The target is a peptidase inhibitor family I36 protein from Pilimelia terevasa.

Target sequence: MNRVTKMTVGASALLALLAPAVPANAADSALGWDCPEGKSCYYDGHEGTGRFWVAPSCGSFDLGRMNPPQNDKLNSVRNRGSGKVHLYNWIGSWDHVANFYPDSAGNLPQSVSNIVDRVVIDC

Starting nanobody, numbered sequentially: EVQLVESGGGLVQAGGSLRLSCAASGSIFSIYPVGWYRQAPGKQRVVVASISRFGVINYSNSVKGRFTISRDNAKNTVYLQMNSLKPEDTAVYYCWLEPRPYKEYWGQGTQVTVSS

Predicted starting complex, target first:
Amino acid sequence: MNRVTKMTVGASALLALLAPAVPANAADSALGWDCPEGKSCYYDGHEGTGRFWVAPSCGSFDLGRMNPPQNDKLNSVRNRGSGKVHLYNWIGSWDHVANFYPDSAGNLPQSVSNIVDRVVIDC
Amino acid sequence: EVQLVESGGGLVQAGGSLRLSCAASGSIFSIYPVGWYRQAPGKQRVVVASISRFGVINYSNSVKGRFTISRDNAKNTVYLQMNSLKPEDTAVYYCWLEPRPYKEYWGQGTQVTVSS
Repeated sequence: MNRVTKMTVGASALLALLAPAVPANAADSALGWDCPEGKSCYYDGHEGTGRFWVAPSCGSFDLGRMNPPQNDKLNSVRNRGSGKVHLYNWIGSWDHVANFYPDSAGNLPQSVSNIVDRVVIDC
Repeated sequence: EVQLVESGGGLVQAGGSLRLSCAASGSIFSIYPVGWYRQAPGKQRVVVASISRFGVINYSNSVKGRFTISRDNAKNTVYLQMNSLKPEDTAVYYCWLEPRPYKEYWGQGTQVTVSS
């Protein structure tokens, strides 16, 4: 009686709780590209892995002025917002790296990996 | 001063492939963002794919995994390889080039029609 009760409450229930936490609707999005609708999302890894920032609004954002600083991390972007995203690197002036258009996503190649300092999002 | 000429559009069955080309006049093609918009009947133009001077590529979610953008700077040409085409890909496809913010040069467009 007690042994059966313990097995019923045991690890299976804990594993089931962890397993259902995986969002089923993530299959409609690319694997690893988690991003709230209407937002733009910024990832430390390629293919939308390691999300470190979701932009709160349109406007200009200096990643190095965040706490902690995030200006050496960017390797992919997903834009689910309506504004064009502009990426800049500081080299004594603002050097334009790329745009990410509404409903688009992509990786930064190694030549511009981990260099983006500013994100500007059109209102 | 910059001219963009698209080619490669046409009629294709669903599941088929097309390759669009856009030849640009001018010597500075290689340093500007280039890409493809499309405009389906009754809809606004939307970006399909773009490539920056550093080779940063982005795709719209609807075409990712099916379409591939590339460019050949020696030929001043950008390409869009479209595989696994669907009827919803039916649109006029426009090549564009953006030498500076808010200044875009556009091609005439090429019709792509995907029959079911």

Every structure and every effect on binding described here is a computational prediction, not a measurement.

Q: The first candidate carries p.Trp96Met in the binder's CDR3, where tryptophan rests against target Tyr101. Is its predicted binding stronger or weaker than that of the starting design, the initial baseline?

A: Neither; about equal. Methionine still meets Tyr101, and binder Tyr37 joins it there. A flexible nonpolar side chain seems an adequate substitute, but the baseline stays.

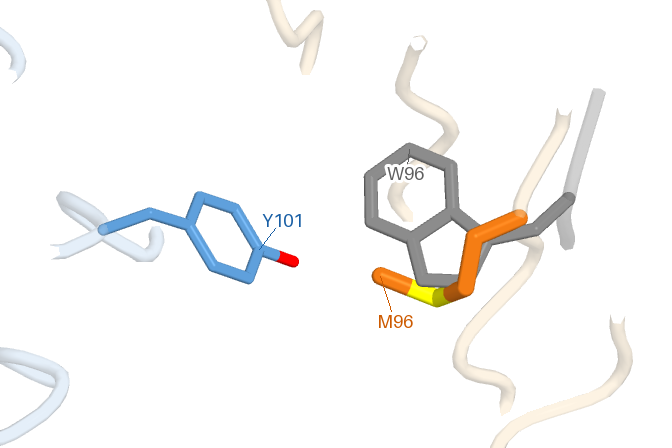
The p.Trp96Met site beside target Tyr101, with the old side chain gray, the new one orange and target residues blue. In every panel, a dashed line is a polar contact in that particular model; only those that persist from model to model count as bonds in the text.

Q: Binder Arg53 and Phe54 in CDR2 respectively form a salt bridge with target Asp95 and touch target Val97 and Val112. Glu98 in CDR3 pairs with target Lys84 and hydrogen-bonds to target Tyr101. Do p.Arg53Lys, p.Phe54Tyr and p.Glu98Gln together do anything to predicted binding?

A: Yes, they weaken it greatly, and the binder cannot be placed reliably. Both salt bridges could be disturbed, but no single replacement can be blamed.

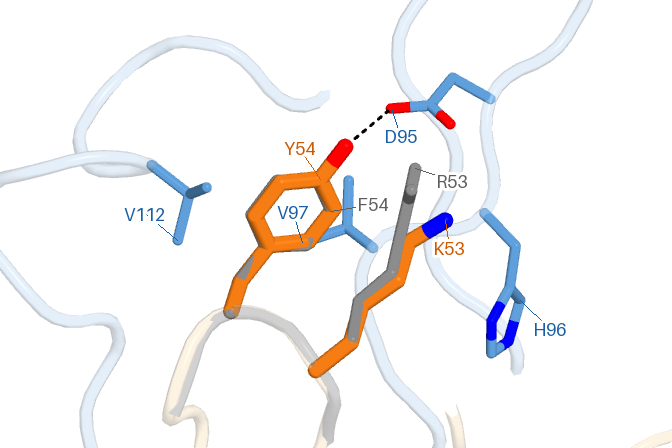
The p.Phe54Tyr and p.Arg53Lys sites with target Asp95, His96, Val97 and Val112.

Q: Binder Ser52 in CDR2 hydrogen-bonds to the backbone of target Val97 and lies against target Ala98. How would predicted binding shift with p.Ser52Tyr?

A: It would likely weaken, and no dependable pose emerges. Serine's short reach probably suits this close approach to a target strand, whereas tyrosine carries its hydroxyl beyond a bulky ring.

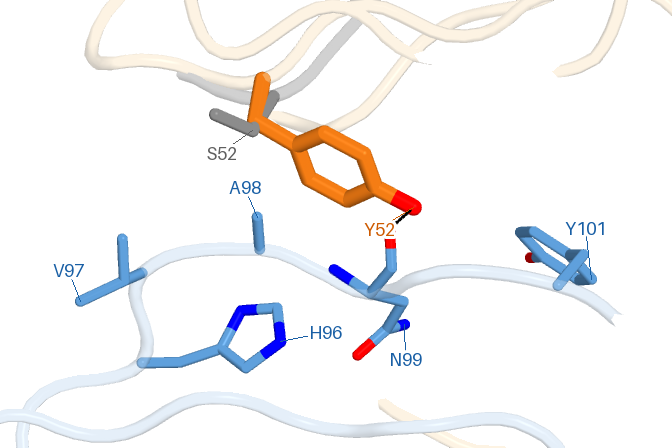
The p.Ser52Tyr site with target His96, Val97, Ala98, Asn99 and Tyr101.

Q: Binder Ile57 in CDR2 only grazes target Phe100, Ala105, Gly106 and Asn107. Does p.Ile57Thr leave predicted affinity intact?

A: Yes, it is intact. Threonine skims the same residues, and binder Lys64 gains a contact with target Trp33. This side chain apparently contributes little, and the baseline keeps isoleucine.

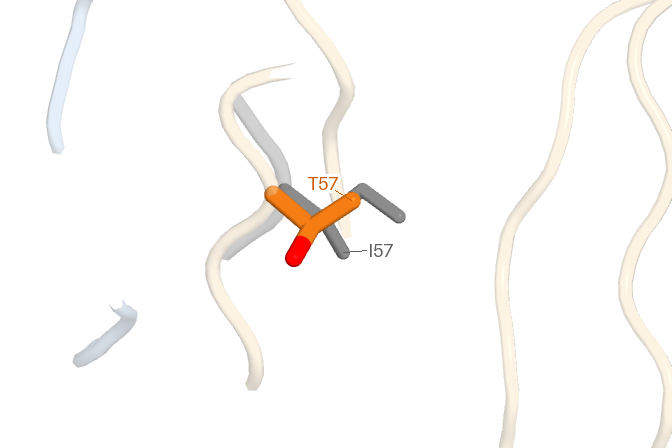
The p.Ile57Thr site, with no target residue near enough to be drawn.

Q: The next candidate has p.Trp96Val, shrinking the binder side chain that lies against target Tyr101. Is it predicted to bind more strongly than the baseline?

A: No; it roughly matches the baseline and is not adopted. Valine makes no lasting target contact, which suggests that tryptophan's contribution is dispensable.

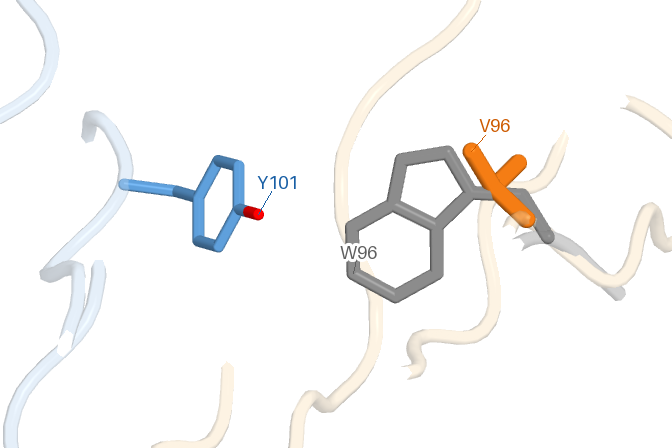
The p.Trp96Val site beside target Tyr101.

Q: Binder Glu98 forms a salt bridge with target Lys84 and a hydrogen bond with target Tyr101. Pick the word for the p.Glu98Arg variant's predicted binding: stronger or weaker?

A: Weaker, by a wide margin, with no trustworthy pose. Reversing the charge probably turns attraction to Lys84 into repulsion.

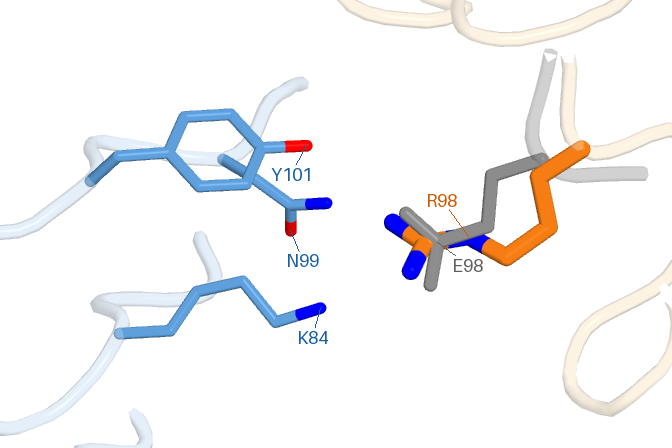
The p.Glu98Arg variant laid onto the baseline's pose, with target Lys84, Asn99 and Tyr101.

Q: Binder Ser52 contacts target Val97 and Ala98, Tyr59 in CDR2 bonds backbone to backbone with target Ala105, and Glu98 engages target Lys84 and Tyr101. Does combining p.Ser52Ala, p.Tyr59Leu and p.Glu98Asn affect predicted binding at all?

A: Yes, it weakens it sharply, leaving the binder's placement uncertain. Alanine lacks serine's hydroxyl and asparagine lacks glutamate's charge, while leucine could in principle keep the backbone bond. Their separate effects are unknown.

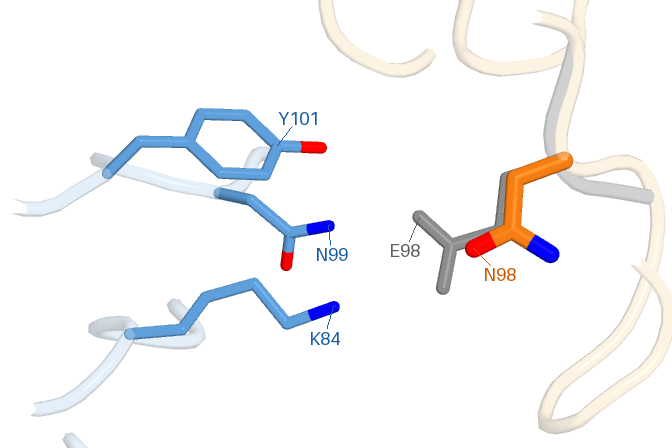
The p.Glu98Asn site, laid onto the baseline's pose, with target Lys84, Asn99 and Tyr101.

Q: How would modelled binding shift if the binder took on p.Trp96Asp, again replacing the ring next to target Tyr101?

A: It would likely weaken. Aspartate finds no steady partner, and although binder Tyr37 now touches Tyr101, binder Glu98 loses its hydrogen bond to it. Since valine is tolerated, the likely problem is a charge beside the aromatic ring rather than lost bulk.

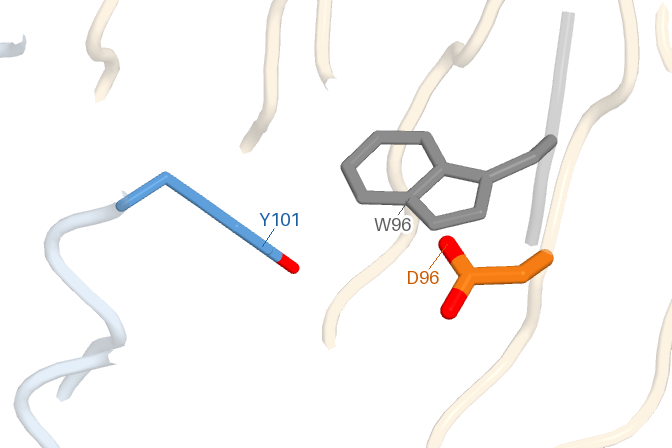
The p.Trp96Asp site beside target Tyr101.

Q: Binder Val56 in CDR2 nestles among target Ala98, Phe100, Leu108 and Pro109. Does p.Val56Ser preserve the computed affinity?

A: No, it drops steeply, and no reliable pose is found. Serine is smaller and polar, so it probably covers this hydrophobic patch poorly.

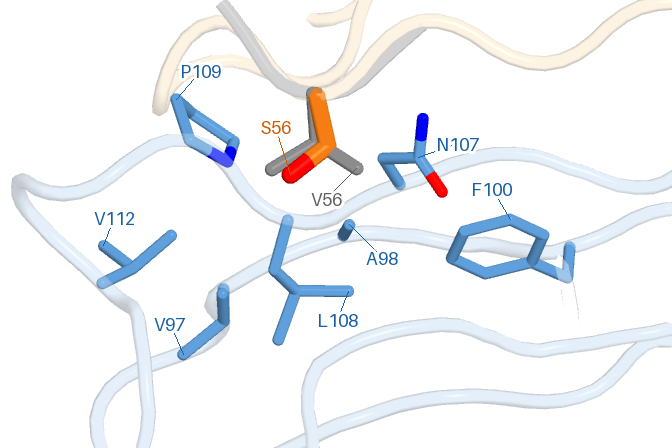
The p.Val56Ser variant laid onto the baseline's pose, with target Ala98, Phe100, Leu108 and Pro109 among the residues drawn.

Q: Another candidate puts p.Val56Thr at that same binder position facing target Ala98, Phe100, Leu108 and Pro109. Does it bring stronger predicted binding than the baseline?

A: No, predicted binding weakens greatly, again without a dependable pose. Threonine has nearly valine's shape but trades a methyl for a hydroxyl, so burying a polar group is the likely cost for both threonine and serine.

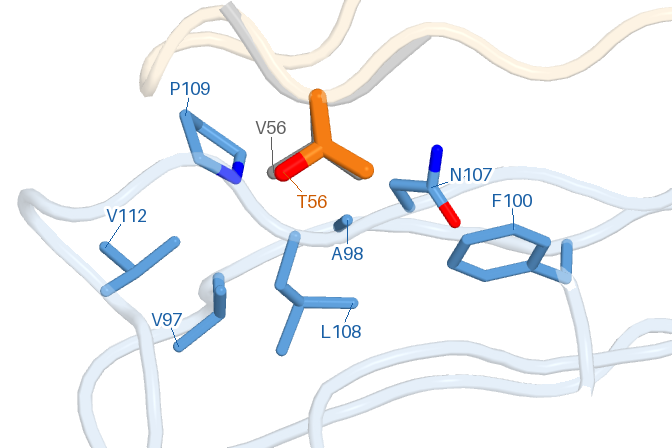
The p.Val56Thr variant laid onto the baseline's pose, with target Ala98, Phe100, Leu108 and Pro109 among the residues drawn.

Q: Binder Ser52, which bonds to target Val97's backbone and touches target Ala98, now undergoes p.Ser52Asp. Is predicted binding stronger or weaker?

A: Much weaker, and the pose is unresolved. Aspartate adds charge and normally cannot donate a hydrogen bond. Taken with tyrosine, this suggests that the site needs a small, neutral side chain.

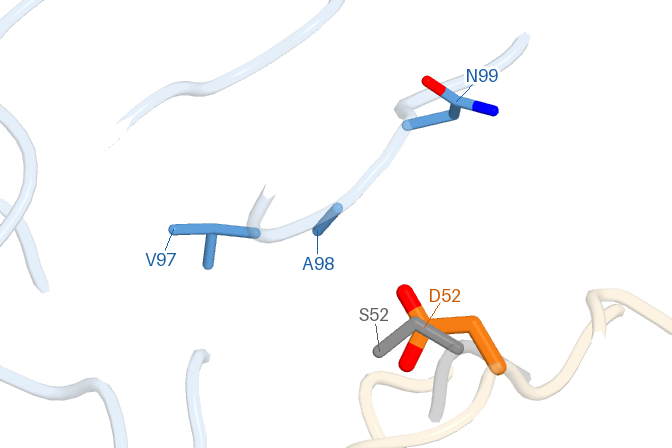
The p.Ser52Asp site with target Val97, Ala98 and Asn99.

Q: Binder Asn58 in CDR2 hydrogen-bonds to target Ser104 and the backbone of target Asn99, and touches target Phe100 and Ser104. Does p.Asn58Ala do anything to predicted binding?

A: Yes, it strengthens it greatly, and this candidate becomes the baseline. Alanine keeps only the Phe100 contact, so the contacts alone do not explain the gain. Perhaps a methyl lets the surfaces settle together better than an amide that must shed water to fit.

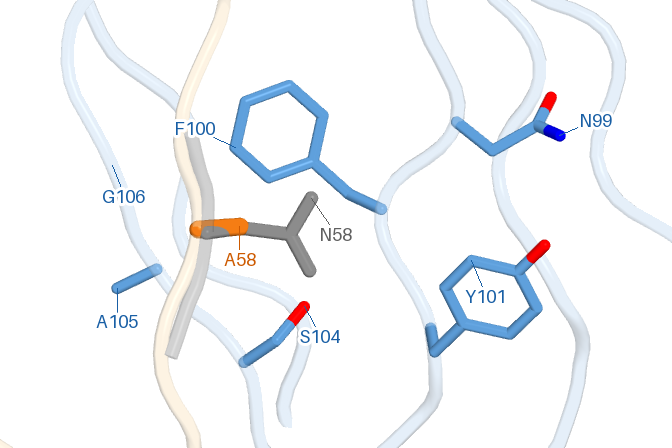
The p.Asn58Ala site with target Asn99, Phe100, Ser104 and their neighbors.

Q: In this baseline, binder Ser50 in CDR2 brushes target Asn99 and Tyr101, and Ala58 touches target Phe100. Binder Tyr102 in CDR3 lies against target His86 and Asp122, hydrogen-bonding to the latter. How would predicted binding shift with p.Ser50Asp, p.Ala58Gly and p.Tyr102Lys?

A: It would likely weaken a great deal. Asp50 hydrogen-bonds to Asn99 and Tyr101 and presses against the latter, but Gly58 and Lys102 hold no steady contact, and binder Glu98 loses a bond to Asn99. Lost packing or a buried charge could be responsible; the replacements cannot be separated.

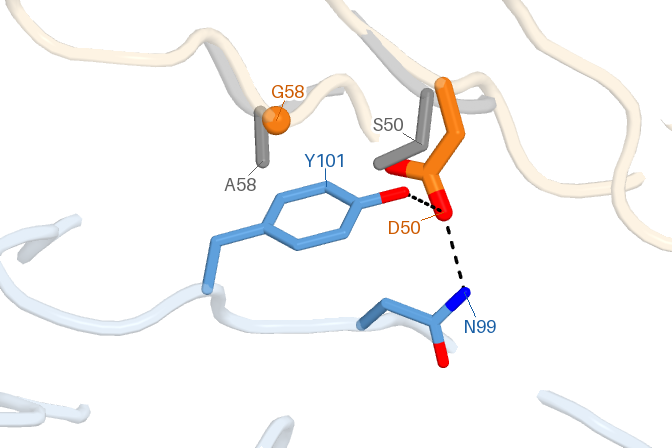
The p.Ser50Asp and p.Ala58Gly sites, with the baseline binder laid onto the new pose, near target Asn99 and Tyr101.

Q: Binder Trp96 still rests against target Tyr101. Does p.Trp96Tyr leave the predicted affinity as it is?

A: No, it increases, and this candidate is the new baseline. Tyrosine keeps the contact and adds a hydrogen bond to Tyr101. A neutral ring with a suitably placed hydroxyl probably offers what methionine, valine and aspartate do not.

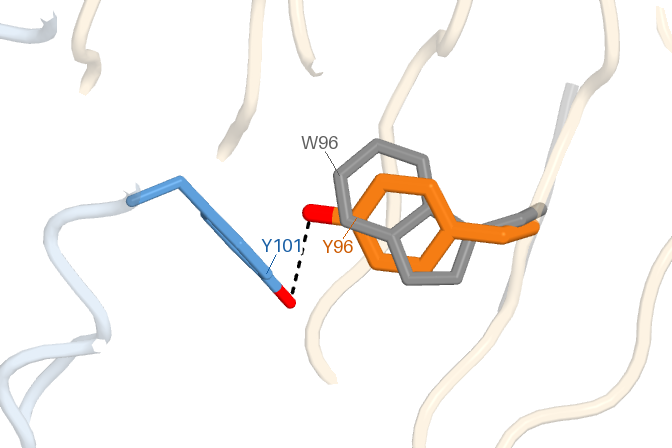
The p.Trp96Tyr site beside target Tyr101.

Q: Binder Phe54 touches target Val97 and Val112, Glu98 engages target Lys84, Asn99 and Tyr101, and Pro101 in CDR3 just reaches target Tyr88. Do p.Phe54Tyr, p.Glu98Gln and p.Pro101Arg bring stronger predicted binding than the baseline?

A: No; it is about level, so the baseline stands. Tyr54 keeps both valines and adds contact and a hydrogen bond with target Asp95. Gln98 keeps the hydrogen bonds but not the Lys84 salt bridge. Arg101 meets target His86 and pairs with target Asp122. Meanwhile, binder Arg53 loses its bridge to Asp95, and binder Tyr102 loses its His86 contact and Asp122 bond. Gains and losses may cancel. Tyr54 and Gln98, both present in an earlier poorly faring candidate, are evidently tolerable in this setting.

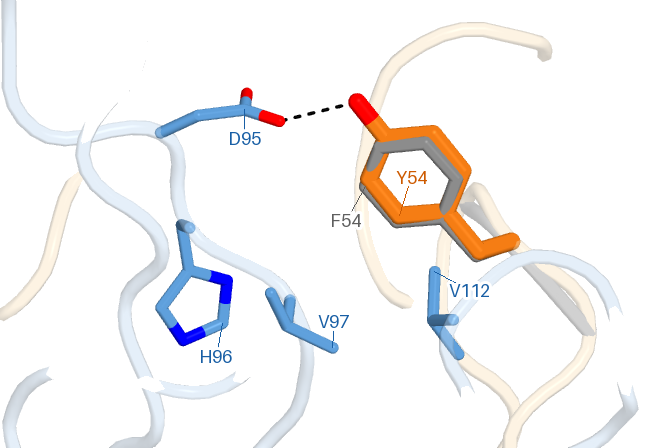
The p.Phe54Tyr site with target Asp95, His96, Val97 and Val112.

Q: Binder Ile28 in CDR1 has no lasting target contact, Phe54 lies against target Val97 and Val112, and Pro101 grazes target Tyr88. With p.Ile28Asn, p.Phe54Tyr and p.Pro101Ile, is predicted binding stronger or weaker?

A: Stronger, and all three pass into the baseline. Asn28 makes no steady contact, Tyr54 again adds target Asp95 to the valines, and Ile101 rests against target His86. Binder Arg53 loses its Asp95 bridge, and binder Glu98 its bond to target Tyr101. The hydroxyl at 54 and nonpolar contact at 101 plausibly help, but neither is tested alone.

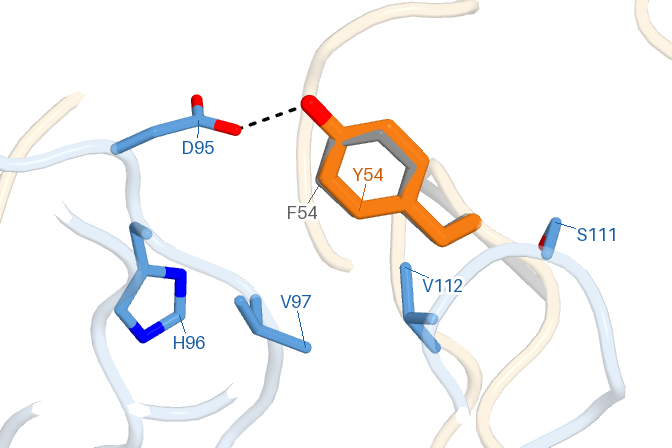
The p.Phe54Tyr site with target Asp95, His96, Val97, Ser111 and Val112.

Q: Binder Ser50 now sits against target Tyr101. Does p.Ser50Ile do anything to predicted binding?

A: Yes, it weakens it greatly. Isoleucine still touches Tyr101, and binder Glu98 regains its bond there. However, binder Tyr96 loses its bond to Tyr101, binder Asn61 loses a backbone bond to target Asp103, and binder Tyr102 leaves target His86. The branched side chain probably crowds Tyr101 and shifts the interface.

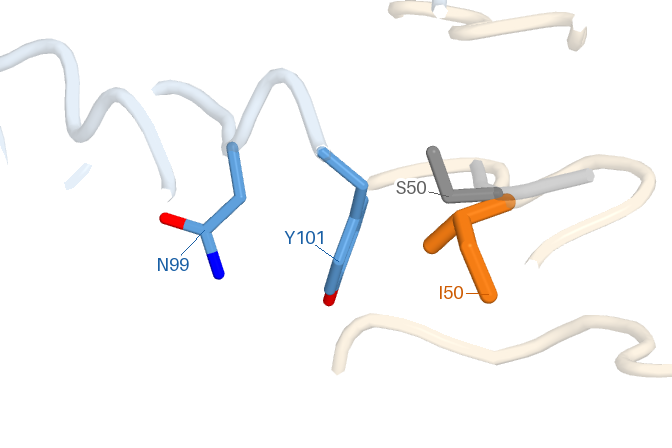
The p.Ser50Ile site with target Asn99 and Tyr101.

The best design overall carries p.Ile28Asn, p.Phe54Tyr, p.Asn58Ala, p.Trp96Tyr and p.Pro101Ile. It has a confidently modelled interface and far stronger predicted binding than the start.

Final sequence: EVQLVESGGGLVQAGGSLRLSCAASGSNFSIYPVGWYRQAPGKQRVVVASISRYGVIAYSNSVKGRFTISRDNAKNTVYLQMNSLKPEDTAVYYCYLEPRIYKEYWGQGTQVTVSS

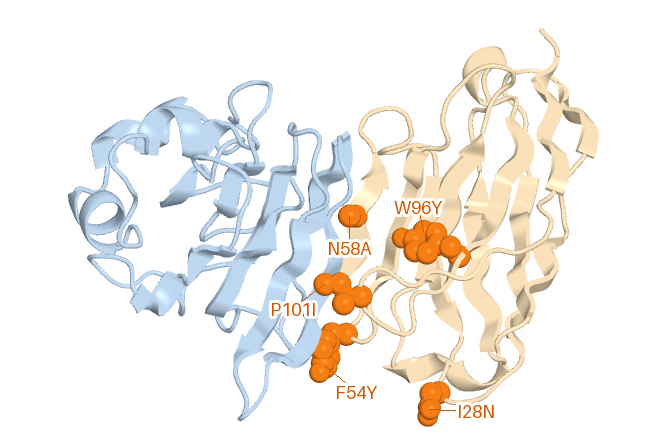
The final complex, with the target pale blue, the binder pale orange and side chains differing from the start as orange spheres.

Q: What do the predictions favor in a binder for this target?

A: They favor a close CDR2 fit along the target strand from Asp95 to Phe100: small, neutral serine at binder position 52, nonpolar valine at 56 and alanine at 58. Binder Tyr59 and Asn61 add backbone bonds to target Ala105 and Asp103. Target Tyr101 is best met by tyrosine at binder 96 and compact serine at 50, with framework Val47 alongside.

Binder Glu98 and Glu104 complement target Lys84, although glutamine at 98 is tolerated in one combination. Binder Tyr54 suits target Asp95, Val97 and Val112, while binder Ile101 and Tyr102 cover target His86, with Tyr102 also bonding to target Asp122. Support for those three comes only from combined replacements.

The predictions disfavor bulk at binder positions 50 and 52, negative charge at 52 and 96, a hydroxyl at 56 and positive charge at 98. Fit appears to matter more than simply adding hydrogen bonds.